Substitutions in a minibinder against the MyD88 TIR domain

Target, the TIR domain of human MyD88: ERFDAFICYCPSDIQFVQEMIRQLEQTNYRLKLCVSDRDVLPGTCVWSIASELIEKRCRRMVVVVSDDYLQSKECDFQTKFALSLSPGAHQKRLIPIKYKAMKKEFPSILRFITVCDYTNPCTKSWFWTRLAKAL

Starting minibinder, 93 residues: GLQELLEERAELRQFIEMYKHRIKVNKGFKEEIKQMIRDLENSPEGNSPRGKREIEMLKWAVRFVARQIRRLQRELVRTKVDLARTIAEIANH

Binder helices 1 and 2 lie against a helical stretch of MyD88 that presents F77, K80, F81 and S84. The site extends to the target's S86–A89 loop, its loop bearing I109 and F112, and its surface around W47 and S51. All structures and effects are computed, not measured, and come from comparing predicted interfaces. Residues belong to the binder unless assigned to the target.

1. I33T+E56A is predicted to be tolerated, with no real change in rank. On helix 1, I33 rests against target F77, which the smaller, more polar threonine only grazes. Position 56 on helix 2 has no lasting target contact as either residue. The starting design remains the running best.

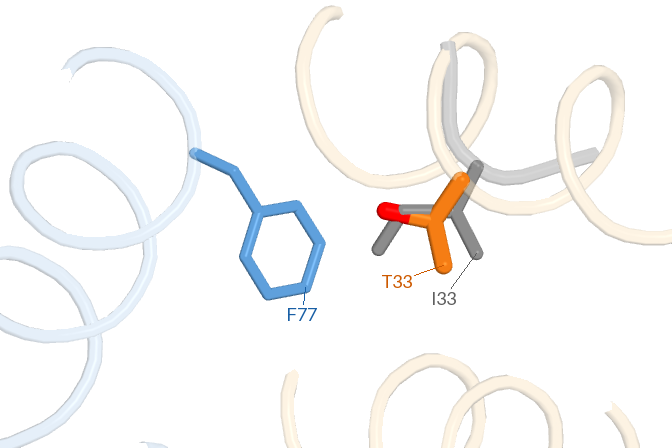
I33T beside target F77, with the old side chain in gray, the new one in orange and the target in blue. Dashes in these pictures mark polar contacts in a single prediction; the text goes by what most predictions agree on, which may be fewer bonds.

2. I33T alone ranks about level with the start and is not kept. Threonine again draws back from target F77, while M57 and L58 now reach that ring and may compensate.

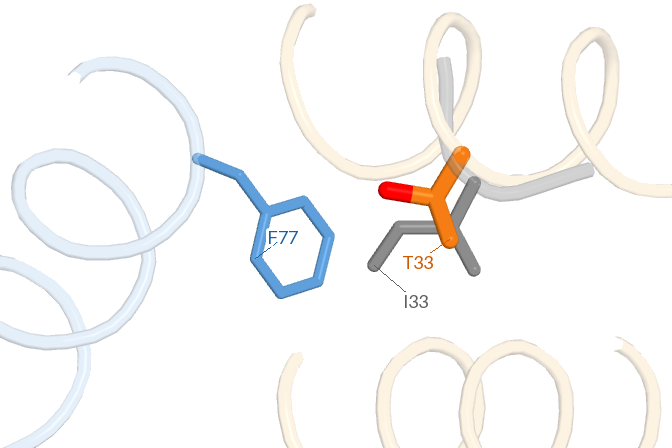
I33T and target F77.

3. A61V is computed to be slightly favorable. A61 on helix 2 makes no consistent contact, whereas valine meets target F77 and F81. Its two extra methyl groups probably fill hydrophobic space beside the rings, although M36 loses its contact with target F77. This mutant becomes the running best.

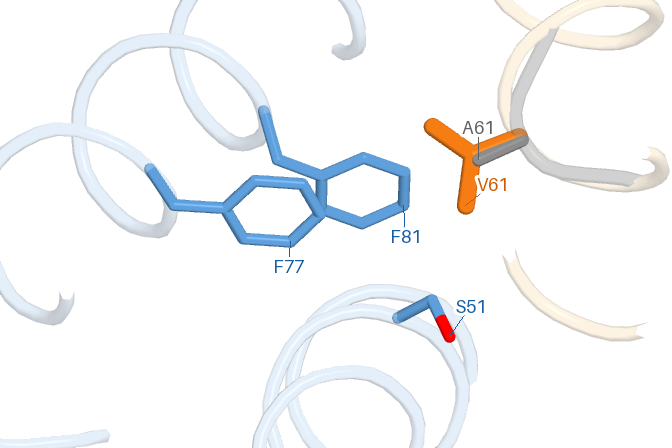
A61V with target S51, F77 and F81.

4. F29Y+E32D leaves predicted binding essentially unchanged. On helix 1, tyrosine preserves the packing of F29 against target F77, K80 and F81 and adds a hydrogen bond to the target backbone at F77. Aspartate keeps the salt bridge to target K80 without the close approach of E32 to the like charge of target D76. These apparent gains bring no net benefit, and neither substitution is retained.

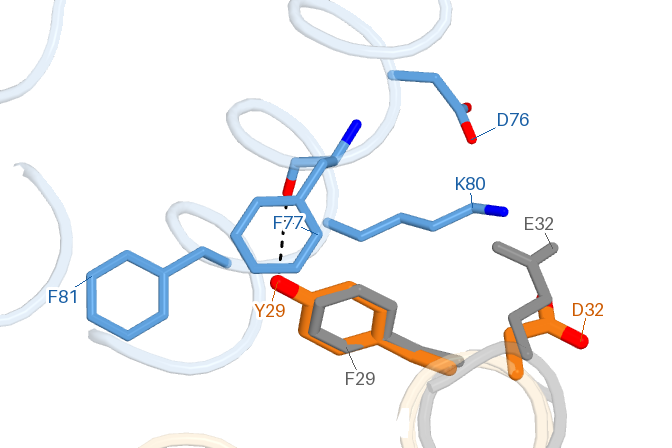
F29Y+E32D with target D76, F77, K80 and F81.

5. V25F+E54V ranks alongside the running best, which stands. V25 on helix 1 touches target I109, and phenylalanine also reaches target K80 and L83. On helix 2, valine trades the packing of E54 against target C45 and W47, and its hydrogen bond to the latter, for contact with target T44. A gain at one position may offset a loss at the other.

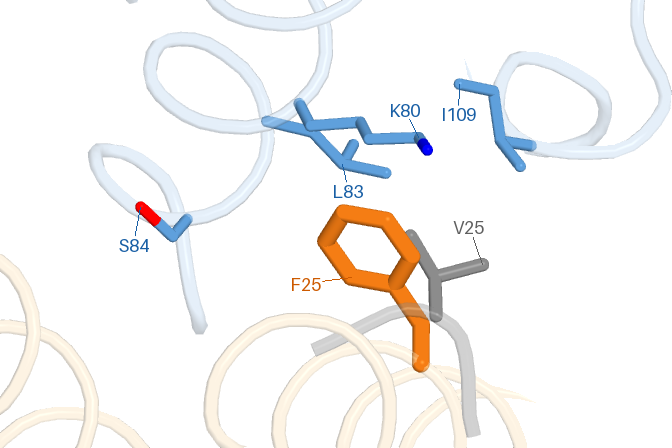
V25F among target K80, L83, S84 and I109.

6. R71K+L72S is predicted to boost binding. Both helix 2 positions lie against target P87 before and after, but the serine hydroxyl adds a hydrogen bond to that residue's backbone, which a leucine side chain cannot make. Q68 also gains a hydrogen bond to the backbone of target S84. Polar pairing with the backbone plausibly explains the improvement, though neither substitution is tested alone. Both join A61V in the running best.

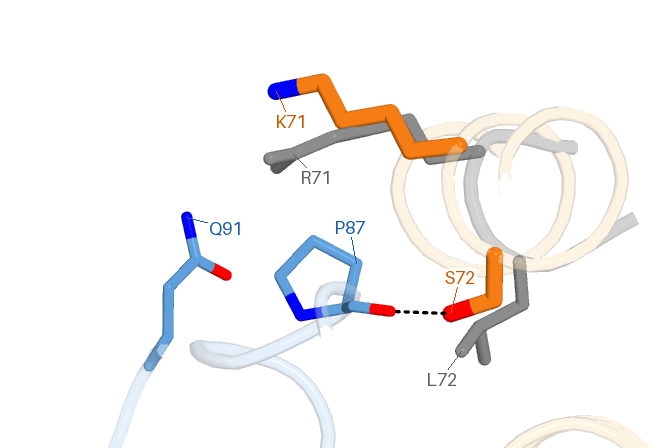
R71K+L72S near target P87 and Q91.

7. R22Y+F64Y is less likely to bind, by the model, and is set aside. R22 on helix 1 donates a hydrogen bond to the backbone of target S86, whereas tyrosine lies against target L83, P87 and G88. F15 and M18 also lose touch with target A89. On helix 2, Y64 keeps the contacts of F64 with target E55, F81 and L85 and adds target S84. A poorer fit to the loop is a possible cause, but either substitution could be responsible.

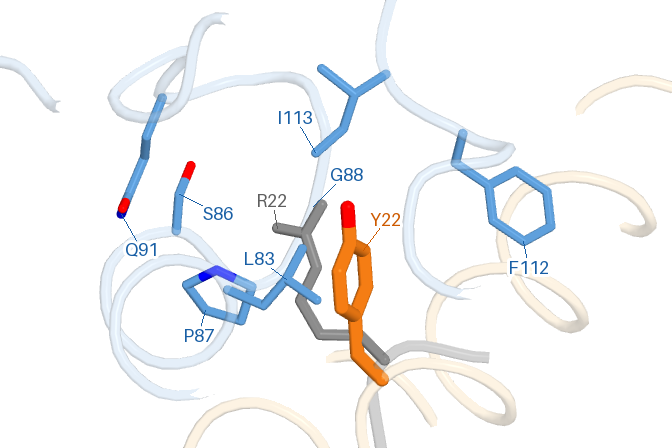
R22Y with target L83, S86, P87, G88 and nearby residues.

8. F29D is predicted to be severely damaging and is rejected. The mutant cannot be placed reliably on the target, so its contacts are unknown. F29 sits against target F77, K80 and F81, and a short, charged aspartate would presumably sacrifice that packing and be costly to bury beside aromatic rings.

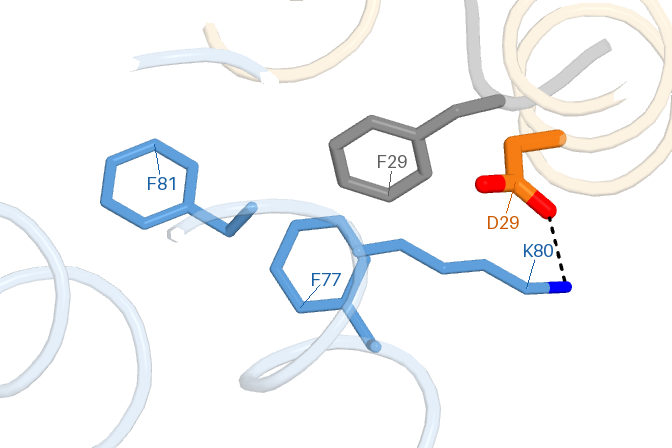
The site of F29D with target F77, K80 and F81.

9. I33T+L58K ranks far higher and becomes the running best. Position 33 stays in contact with target F77, while position 58 on helix 2 switches from target W47 to target F77, perhaps laying the lysine's methylene groups against the ring. M57 shifts from target S48 to target A50 and S51, and W60 gains contact with target E52. The earlier neutrality of I33T points toward L58K, but lysine is not tested alone and the gain may depend on the pair.

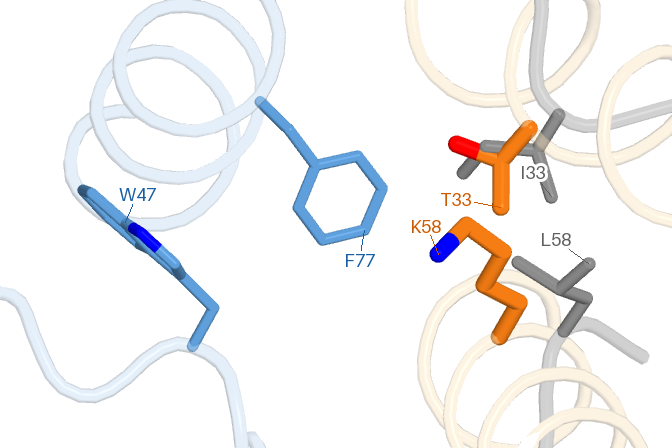
I33T+L58K with target W47 and F77.

10. V61W+V65Y is computed to be strongly unfavorable, and both valines stay. On helix 2, V61 fits against target F77 and F81, and V65 just brushes target S84. No dependable bound structure emerges for the mutant. Two large aromatic side chains probably crowd the interface, though their effects cannot be separated.

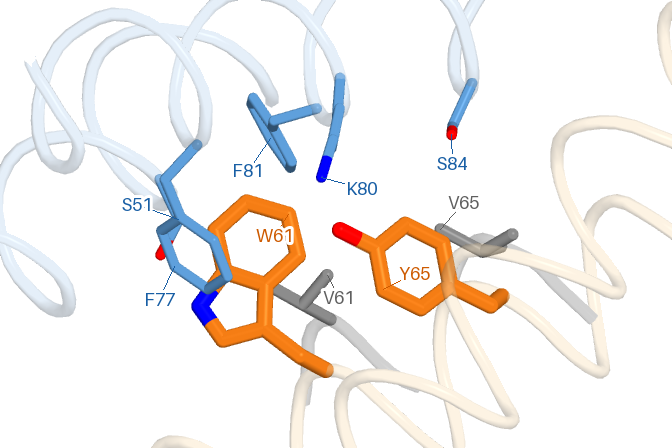
The sites of V61W+V65Y with target S51, F77, K80, F81 and S84.

11. M36L is predicted to be tolerated but no better. Methionine and leucine both reach target F77 from helix 1, suggesting that either medium-sized hydrophobic residue serves. The running best keeps M36.

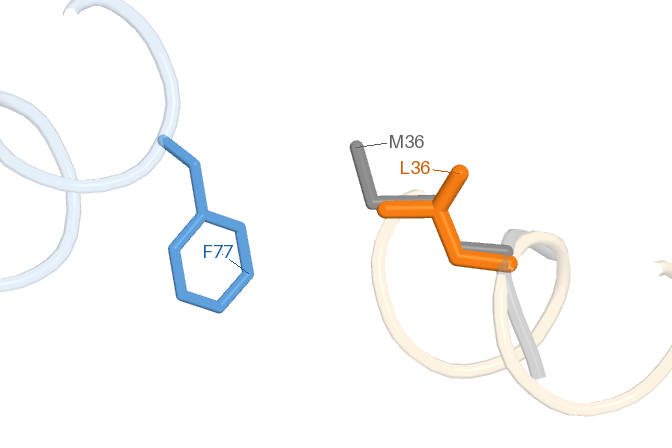
M36L next to target F77.

12. E17M is about as likely to bind as the running best, by the model, and is not adopted. E17 on helix 1 rests against target F112, which methionine hardly reaches. That contact appears to contribute little.

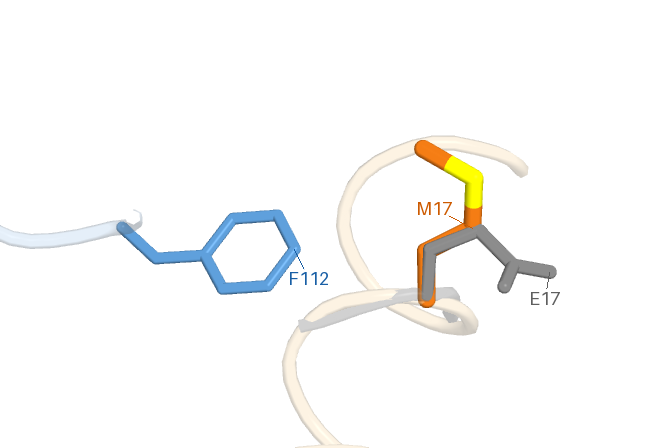
E17M and target F112.

13. Y19H+V61L is predicted to diminish binding and is dropped. On helix 1, histidine stays against target G88 and A89 but lacks the hydrogen bond from Y19 to the backbone of target A89. L61 touches target F77 and F81, as valine does. Contacts of F15 with target H90 and of H21 with target R111 also disappear. The missing bond, the bulkier leucine or both could account for the decline.

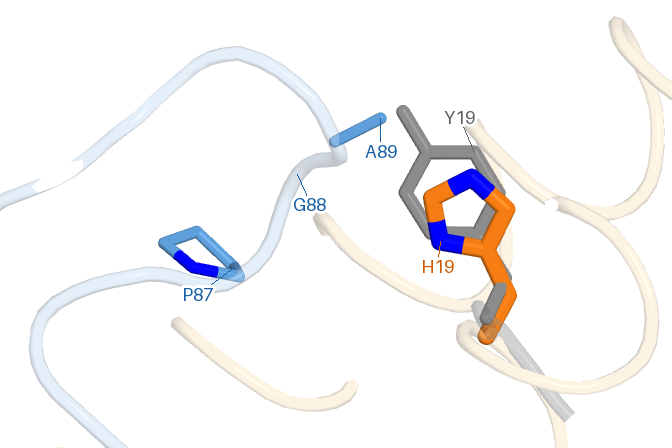
Y19H beside target P87, G88 and A89.

14. E17M+F29W ranks far lower and is not carried forward. Its placement on the target is too uncertain to describe contacts. Because E17M alone is neutral in the same background, F29W is the likely cause. Tryptophan's double ring may be too large for the space among target F77, K80 and F81, which accepts phenylalanine or tyrosine.

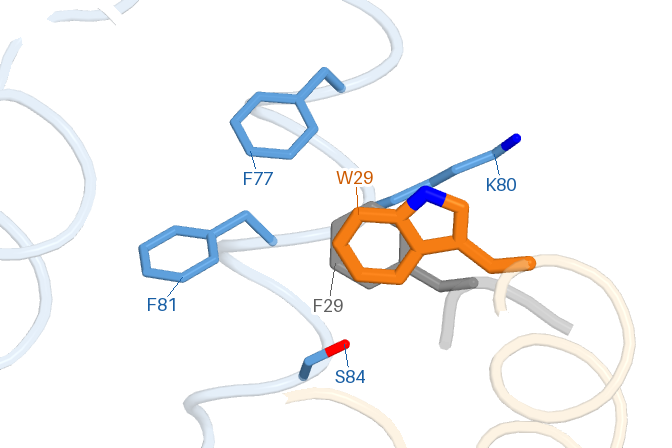
The site of F29W with target F77, K80, F81 and S84.

15. N26T+F64Y is computed to be slightly unfavorable, so the running best stands. T26 on helix 1 touches target S84, as asparagine does. Y64 retains contact with target E55, F81 and L85 but loses target S84, and F15, Y19 and H21 give up some loop contacts. Both mutants containing F64Y rank lower, hinting that the hydroxyl is unhelpful, although each carries another substitution.

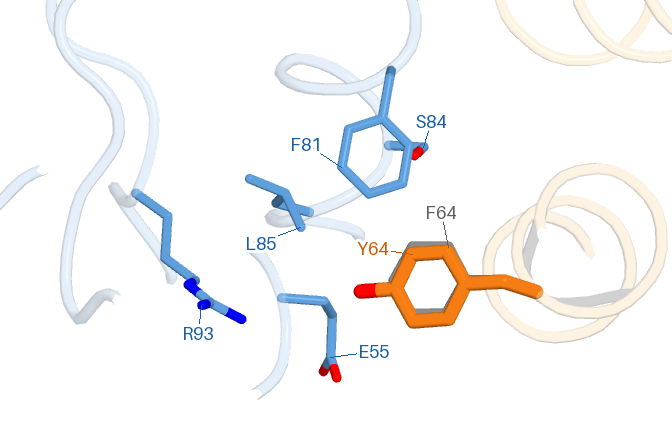
F64Y with target E55, F81, S84, L85 and R93.

16. F15Y+K52R makes no appreciable difference to the ranking and is not kept. Either ring at position 15 on helix 1 lies against target A89 and H90. Neither basic residue at position 52 on helix 2 engages the target consistently.

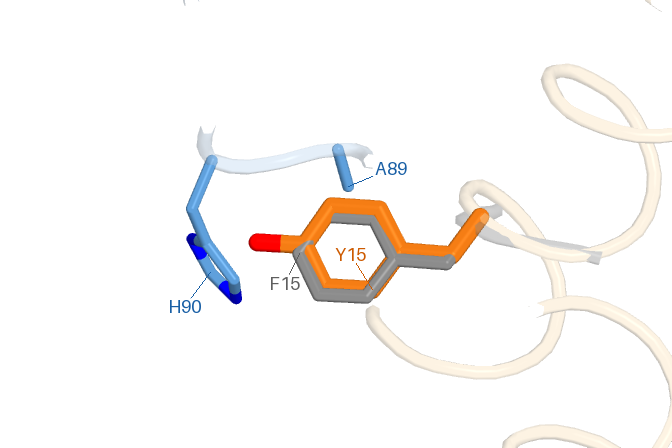
F15Y with target A89 and H90.

The best design overall is mutant 9, which carries I33T+L58K+A61V+R71K+L72S. It ranks far higher than the start, and its interface is predicted with confidence.

Final sequence: GLQELLEERAELRQFIEMYKHRIKVNKGFKEETKQMIRDLENSPEGNSPRGKREIEMKKWVVRFVARQIRKSQRELVRTKVDLARTIAEIANH

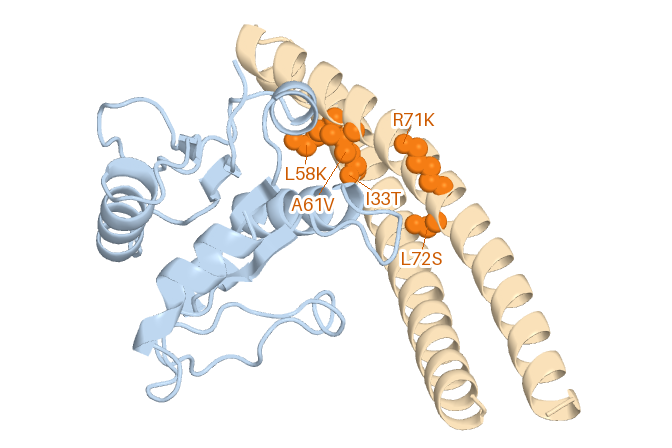
The final complex, with MyD88 in pale blue, the binder in pale orange and side chains that differ from the start as orange spheres.

The predictions favor a binder that closely surrounds target F77 and F81. That calls for a single aromatic ring at position 29 and a compact valine at 61, with methionine or leucine at 36. The T33 and K58 pair, both touching target F77, brings the largest predicted gain, while W60 and F64 cover target F81. Along target S84–A89, the favored design offers hydrogen bonds to the backbone from Y19, R22, Q68 and S72, the last introduced together with K71.

Positions 15, 17, 52 and 56 tolerate the substitutions tried. The predictions argue most strongly against aspartate or tryptophan at 29 and against large aromatics at 61 and 65 together. Less firmly, because the evidence comes from paired substitutions, they discourage tyrosine at 64, leucine at 61, and replacements that remove the hydrogen bonds from Y19 or R22 to the target backbone.